Interviewer: The target is bacterial maltose O-acetyltransferase: MALGGITIEDNVQIGPNVTLLTANHDIKQMNILNTKPIHIKQGAWIGARAIILPGITIGEHAIVGAGSVVTKSVANFDVVAGNPAKVIKRNGESHG

The starting nanobody, numbered sequentially, is: QVQLVESGGGLVQPRGSLRLSCAASGFVSSIALVSWYRQAPGKEREMVSTIYIMHGRTNYSDSVKGRFTISRDNAKNTVYLHMNSLKPEDTAVYYCNAEDFYGSPWGQGTQVTVSS

Structure prediction before any mutation:
Amino acid sequence: MALGGITIEDNVQIGPNVTLLTANHDIKQMNILNTKPIHIKQGAWIGARAIILPGITIGEHAIVGAGSVVTKSVANFDVVAGNPAKVIKRNGESHG
Amino acid sequence: QVQLVESGGGLVQPRGSLRLSCAASGFVSSIALVSWYRQAPGKEREMVSTIYIMHGRTNYSDSVKGRFTISRDNAKNTVYLHMNSLKPEDTAVYYCNAEDFYGSPWGQGTQVTVSS
Repeated sequence: MALGGITIEDNVQIGPNVTLLTANHDIKQMNILNTKPIHIKQGAWIGARAIILPGITIGEHAIVGAGSVVTKSVANFDVVAGNPAKVIKRNGESHG
Repeated sequence: QVQLVESGGGLVQPRGSLRLSCAASGFVSSIALVSWYRQAPGKEREMVSTIYIMHGRTNYSDSVKGRFTISRDNAKNTVYLHMNSLKPEDTAVYYCNAEDFYGSPWGQGTQVTVSS
């Protein structure tokens, strides 16, 4: 736990210009709601210019495509892309 | 930018084997995973197999499990699709696709034809 409402686990790769929204409105929301953390789980890969909305969990080894706007949590190993981001590769079941 | 070039397609008899290659160039260190897709005439493009470049975890569609193997050679920046026990239903153009920090490039495709 490093940044109040943001948790980033080990081995996460984050591209340049990624936005994690816990902004000034998030500070007011935190004072009012105090319920919208972002969790980025181990090994996730987030492409450049992606935007992650409040309350989102990015699953282990999930991949967020460049320029995506993530409006829903992402399952482990899934690949999402777009605005709003949609699952484009379903790899979230236990595979090896 | 990342560029992908597929090769290794061809004509093969049923139950035969082929190995496809997806060679990556450019900013290859930015690649998170590589996938093979295929598109038969008149059909939508479908995922075949995926490999995560850093840890090597793989995924396969049900239609190819046990017959196809995806692998990587990071020294050559190349991902392979080893196709065994080929069926006429495997006839398609095969494409590789990468997810990297900056985009989701596709290769040009390589034709695989399994004669009946």

Designer: Every structure and binding outcome here comes from computation, not measurement.

Interviewer: Take tryptophan in place of the binder's Ser29, methionine in place of Arg57, threonine in place of Phe101 and phenylalanine in place of Tyr102. On the target, Ser29 grazes Trp45, Arg57 contacts Phe77 and Glu93, Phe101 covers Gln13 through Gly15 and Trp45, and Tyr102 meets Pro16 and Ala48. Does affinity improve?

Designer: No, predicted affinity drops. No reliable pose emerges, and no single substitution can be blamed. The starting sequence remains our template, the best design so far.

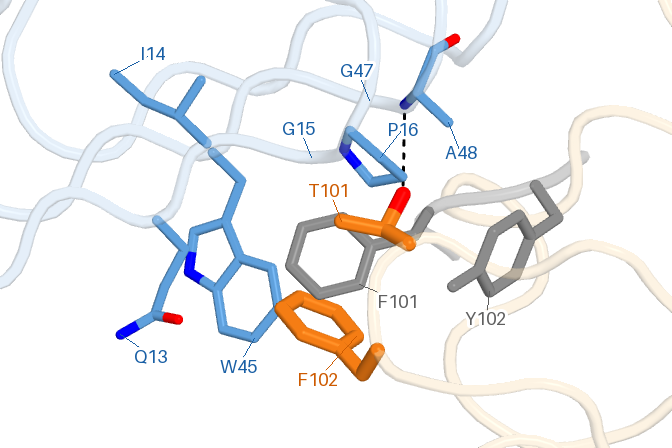
Threonine in place of Phe101 and phenylalanine in place of Tyr102, with old side chains gray, new ones orange, and target residues, including Pro16 and Trp45, blue. The close-ups each come from a single predicted structure, whose polar contacts are dashed; the discussion ignores those that don't recur across predictions.

Interviewer: Now aspartate in place of Ser35, valine in place of Thr50, proline in place of Arg57 and isoleucine in place of Asn97. Ser35, Asn97 and, faintly, Thr50 touch the target's Lys89, while Arg57 lies against its Phe77. Keep or drop?

Designer: Drop it; predicted binding suffers, and the pose is uncertain. Isoleucine cannot make Asn97's hydrogen bond to Lys89, and proline restricts the backbone, so either might contribute.

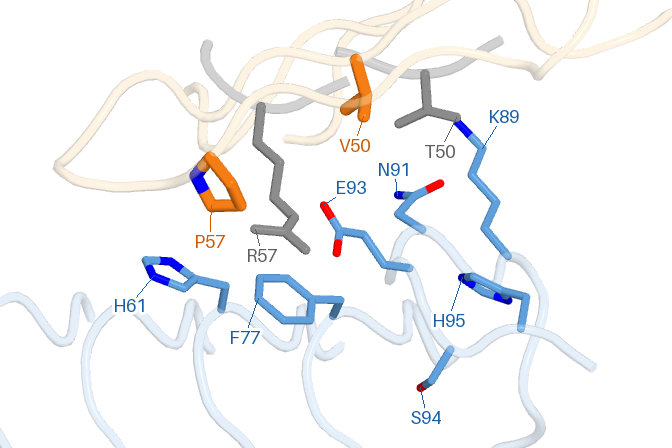
Proline in place of Arg57 and valine in place of Thr50, near target Phe77, Lys89 and Asn91.

Interviewer: Ala32, in CDR1, nestles against the target's Trp45 and Ile63. What happens with tyrosine in its place?

Designer: Binding probably deteriorates, as the prediction finds no convincing placement. I infer that there is too little room for a ring.

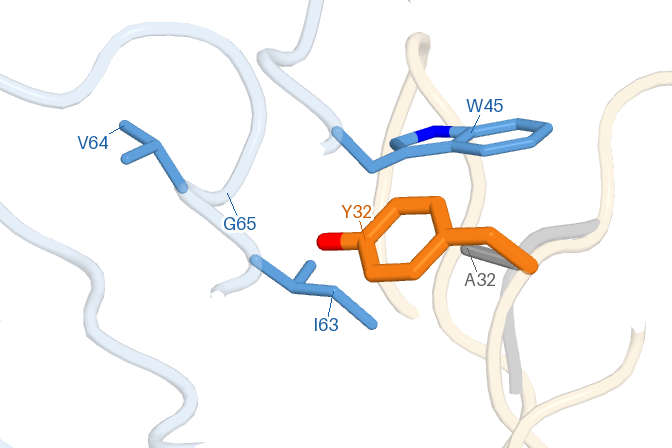
Tyrosine in place of Ala32, overlaid on the earlier pose beside target Trp45 and Ile63.

Interviewer: Phe101, in CDR3, covers the target's Gln13 through Gly15 and Trp45, and bonds backbone to backbone with Ala48. Does leucine in its place leave binding unchanged?

Designer: No, predicted binding goes up, making this the template. Leucine keeps Gln13, Trp45 and the backbone bond, though the binder's His55 loses its hydrogen bond to target His61. A smaller hydrophobic group may fit more easily, but the contacts don't explain the gain.

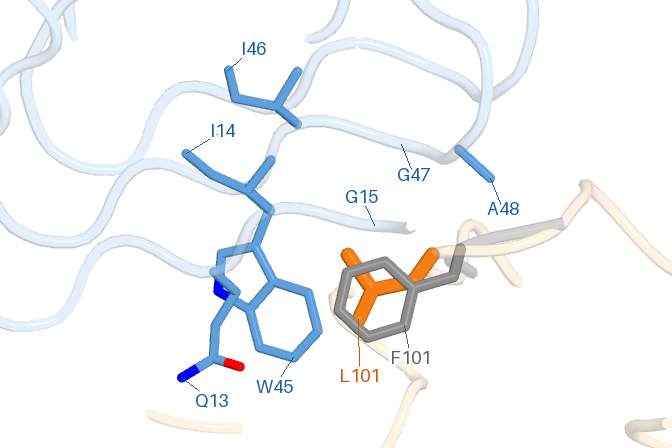
Leucine in place of Phe101, beside target Gln13, Trp45 and Ala48.

Interviewer: Ser30 only brushes the target's Trp45. How does valine in its place look?

Designer: Poor; modelled binding deteriorates. Valine makes no more of Trp45 than serine does. The binder's His55 regains its bond while Leu101 loses target Gln13, perhaps reflecting a shift in the loops.

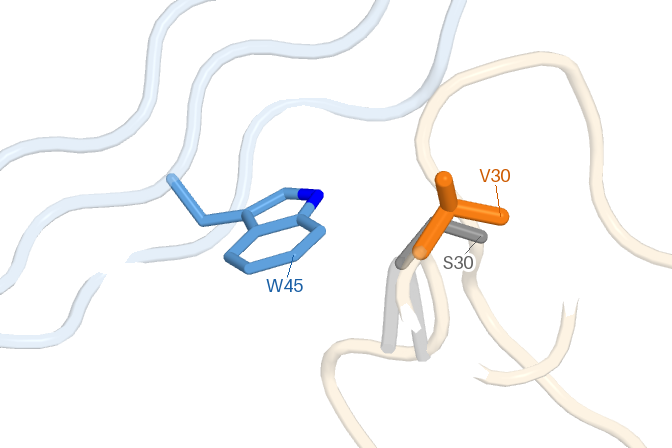
Valine in place of Ser30, near target Trp45.

Interviewer: Consider glutamate in place of Ser30, phenylalanine in place of Ile31, arginine in place of Tyr52 and phenylalanine in place of Gly103. Tyr52 contacts the target's Ile63, Phe77 and Asn91; the others skim its Trp45 or Ala66. Does binding rise?

Designer: No, it is predicted to fall sharply, with no trustworthy pose. Added bulk or a charge beside Ile63 could be responsible.

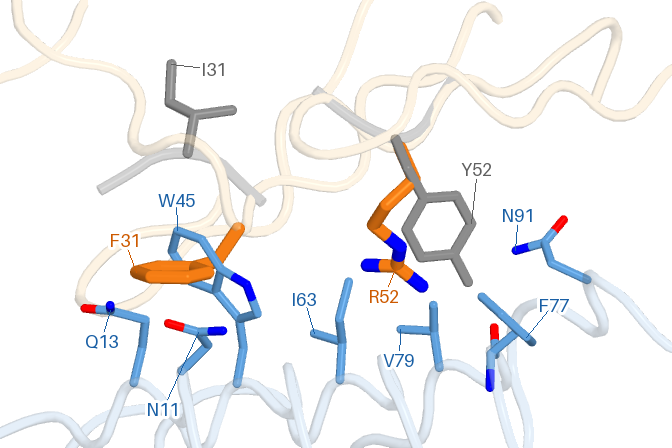
Arginine in place of Tyr52 and phenylalanine in place of Ile31, overlaid on the earlier pose near target Trp45, Ile63 and Phe77.

Interviewer: Try asparagine in place of Ser29, arginine in place of Ser30, tyrosine in place of Ser35 and methionine in place of Asn59. The serines lightly touch the target's Trp45 or Lys89, and Asn59 hydrogen-bonds to its Asn91. Is affinity better?

Designer: No, computed affinity drops, and the arrangement is unresolved. Methionine gives up Asn59's polar group, but that is just one possible cause.

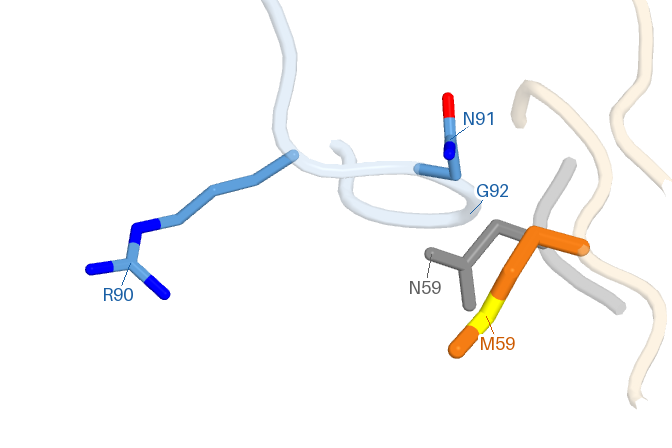
Methionine in place of Asn59, beside target Arg90, Asn91 and Gly92.

Interviewer: Tyr102 rests on the target's Pro16. Would you keep alanine in its place?

Designer: Drop it; predicted binding suffers badly, and no dependable pose remains. Aromatic rings stack well on proline, and a methyl group probably cannot replace that surface.

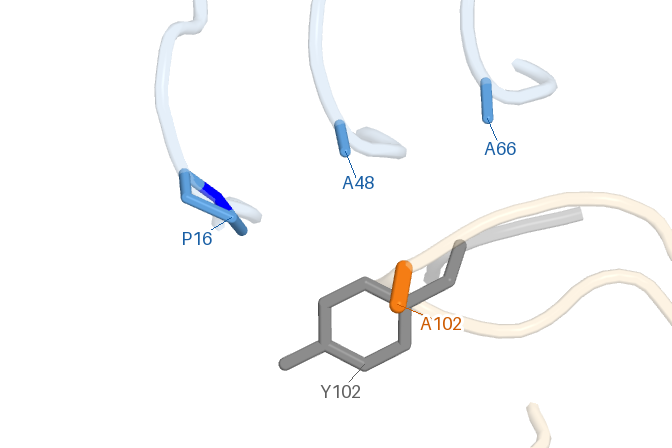
Alanine in place of Tyr102, near target Pro16 and Ala48.

Interviewer: Take phenylalanine in place of Leu33, asparagine in place of Arg57, lysine in place of Glu99 and arginine in place of Tyr102. On the target, Leu33 touches Ile63, Val79 and Lys89, Arg57 meets Phe77, Glu99 salt-bridges to Lys89, and Tyr102 covers Pro16. What happens?

Designer: Binding probably deteriorates a great deal, and the model cannot place the binder with confidence. Charge repulsion near Lys89 and the lost ring at 102 are both plausible reasons.

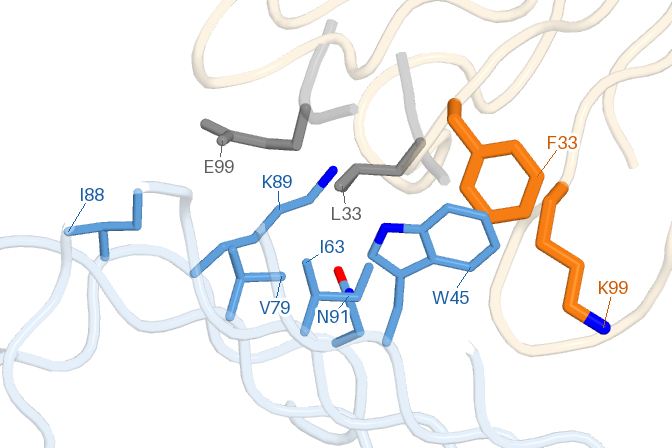
Phenylalanine in place of Leu33 and lysine in place of Glu99, near target Ile63, Val79 and Lys89.

Interviewer: Now aspartate in place of Leu33, asparagine in place of His55, tyrosine in place of Arg57 and methionine in place of Glu99. Leu33 and Glu99 both contact the target's Val79 and Lys89, His55 and Arg57 share its Phe77, and His55 also meets His61. Is binding unchanged?

Designer: No, predicted binding goes up greatly, and this becomes the template. Asp33 takes over the salt bridge to Lys89 and hydrogen-bonds to target Asn91, while Met99 lies against Ile63 and Val79. Tyr57 meets Asn91 and Gly92, and Asn55 only grazes Phe77. Swapping the acidic and hydrophobic roles of 33 and 99 may match this surface better, though no substitution is isolated.

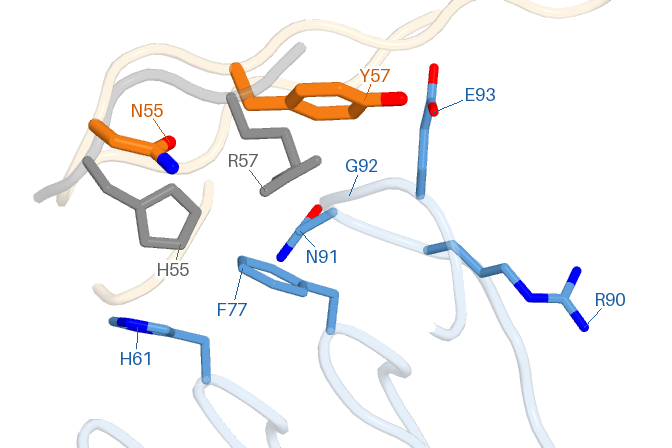
Tyrosine in place of Arg57 and asparagine in place of His55, near target Phe77, Asn91 and Gly92.

Interviewer: Ile31 makes glancing contact with the target's Trp45. How does leucine in its place look?

Designer: Very poor; modelled binding deteriorates steeply. Leucine touches Trp45 just as lightly, so the contacts offer no explanation. Isoleucine's branching might help shape CDR1.

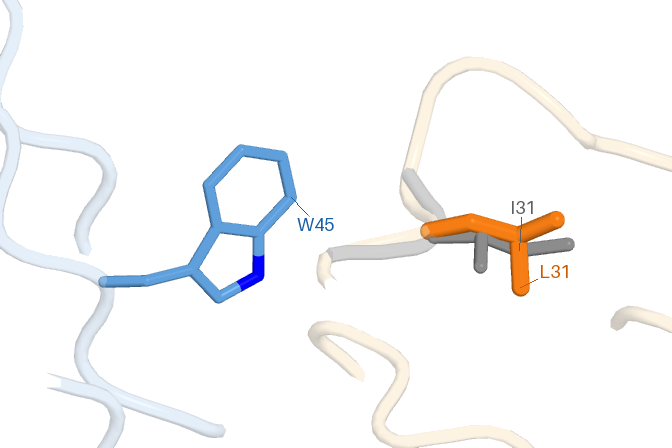
Leucine in place of Ile31, near target Trp45.

Interviewer: Consider valine in place of Ile31, arginine in place of Asn55, and phenylalanine in place of both Leu101 and Tyr102. The first two skim the target's Trp45 and Phe77 respectively, Leu101 lines Gln13 through Gly15, and Tyr102 sits on Pro16. Does binding rise?

Designer: No, it falls in the prediction. Phe101 adds target Trp45 and Ile46, and Phe102 keeps Pro16 and adds Ala48, but the binder's Tyr57 leaves Asn91 and Gly92. More contact in CDR3 does not ensure a better fit overall.

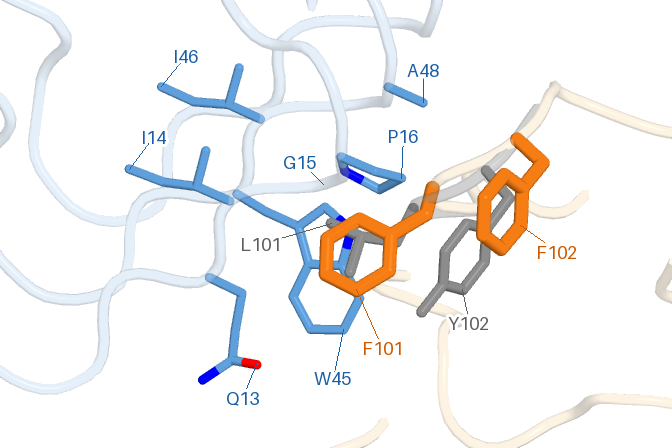
Phenylalanine in place of Leu101 and Tyr102, near target Pro16, Trp45 and Ala48.

Interviewer: Tyr52, in CDR2, hydrogen-bonds to the target's His61 and leans on Ile63 and Asn91. Does methionine in its place improve affinity?

Designer: Yes, predicted affinity improves, so this is the new template. Met52 fits against His61, Phe77 and Asn91, while the binder's Thr50 gains a hydrogen bond to Asn91 and Asp33 packs against it. The flexible chain may let those neighbors settle closer.

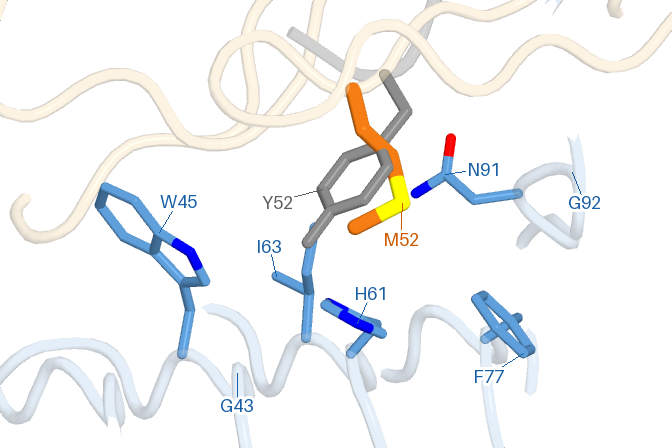
Methionine in place of Tyr52, among target His61, Phe77 and Asn91.

Interviewer: Thr58 pairs backbones with the target's Ser94 and hydrogen-bonds to the backbone of Gly96. Keep or drop lysine in its place?

Designer: Drop it; computed binding suffers heavily. Lysine finds no lasting contact, and the binder's Thr50 loses target Asn91. Threonine's short, hydroxyl-bearing side chain may help secure the target's tail.

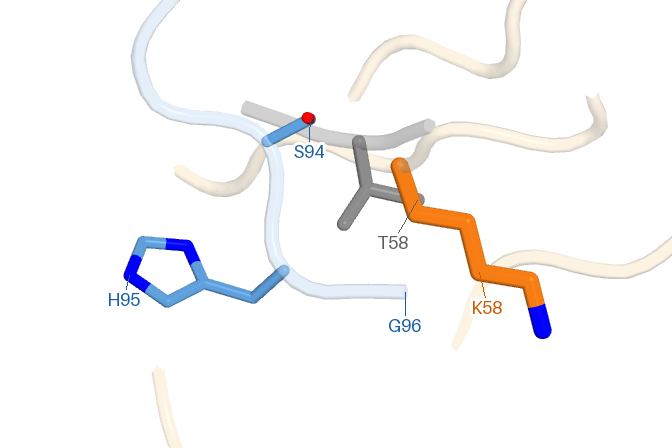
Lysine in place of Thr58, near target Ser94, His95 and Gly96.

Interviewer: Ile51 scarcely reaches the target's Asn91. What happens with valine in its place?

Designer: Binding probably deteriorates. In the model, valine has no consistent target contact, and the binder's Thr50 and Asp33 lose packing against Asn91. Ile51 may support those neighbors from within the fold.

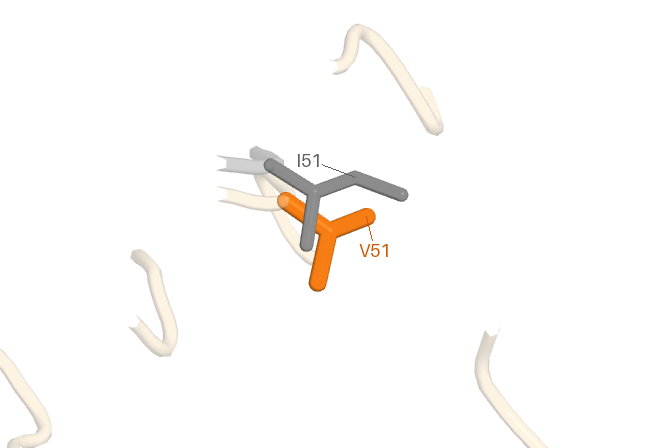
Valine in place of Ile51, with no target residue close enough to draw.

Interviewer: Asp33 salt-bridges to the target's Lys89, hydrogen-bonds to Asn91 and touches Ile63. Does tryptophan in its place leave binding unchanged?

Designer: No, predicted binding goes far down, with no credible pose. Tryptophan removes the charge and probably crowds the site.

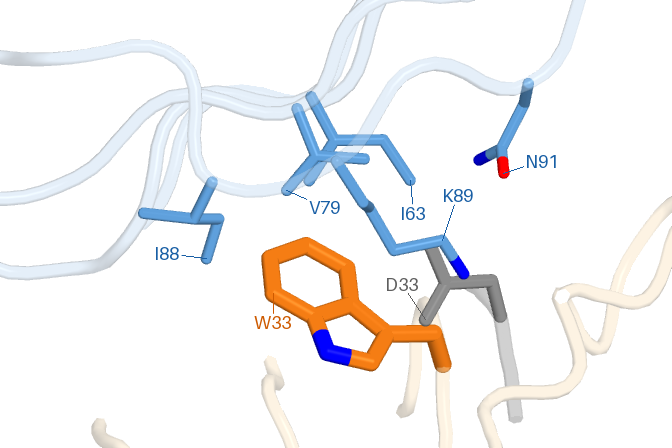
Tryptophan in place of Asp33, near target Ile63, Lys89 and Asn91.

Interviewer: Which design comes out best?

Designer: The template carrying Asp33, Met52, Asn55, Tyr57, Met99 and Leu101. It has a confidently modelled interface and far better predicted binding than the start: QVQLVESGGGLVQPRGSLRLSCAASGFVSSIADVSWYRQAPGKEREMVSTIMIMNGYTNYSDSVKGRFTISRDNAKNTVYLHMNSLKPEDTAVYYCNAMDLYGSPWGQGTQVTVSS

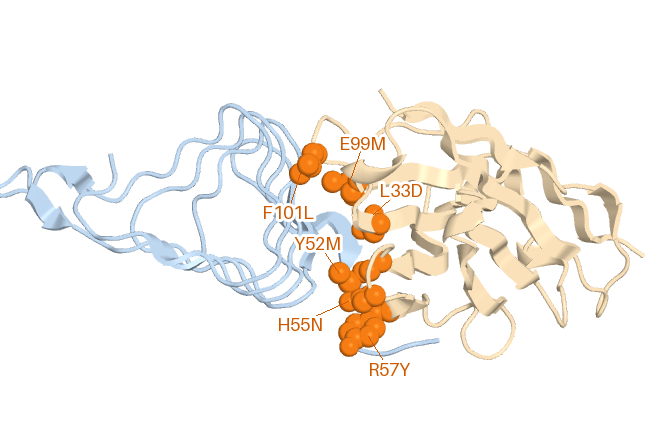
The whole final complex, target pale blue and binder pale orange, with side chains that differ from the start as orange spheres.

Interviewer: What does this target want from a binder?

Designer: The predictions favor hydrophobic side chains of modest bulk: Ala32 against the target's Trp45 and Ile63, Met52 against His61 and Phe77, Met99 against Ile63, Val79 and Ile88, and Leu101 against Gln13 and Trp45. They also favor a ring at binder position 102 over target Pro16.

The best model pairs the target's Lys89 with an acid at binder position 33, and its Asn91 with Asp33 and Thr50. The binder's Tyr57, Thr58 and Asn59 hold the target's tail, from Arg90 to Gly96, through packing and hydrogen bonds to its backbone.

The predictions argue against large rings at binder positions 32 and 33, alanine at 102 and lysine at 58. Even conservative substitutions at Ile31 and Ile51 are disfavored, although those residues hardly meet the target.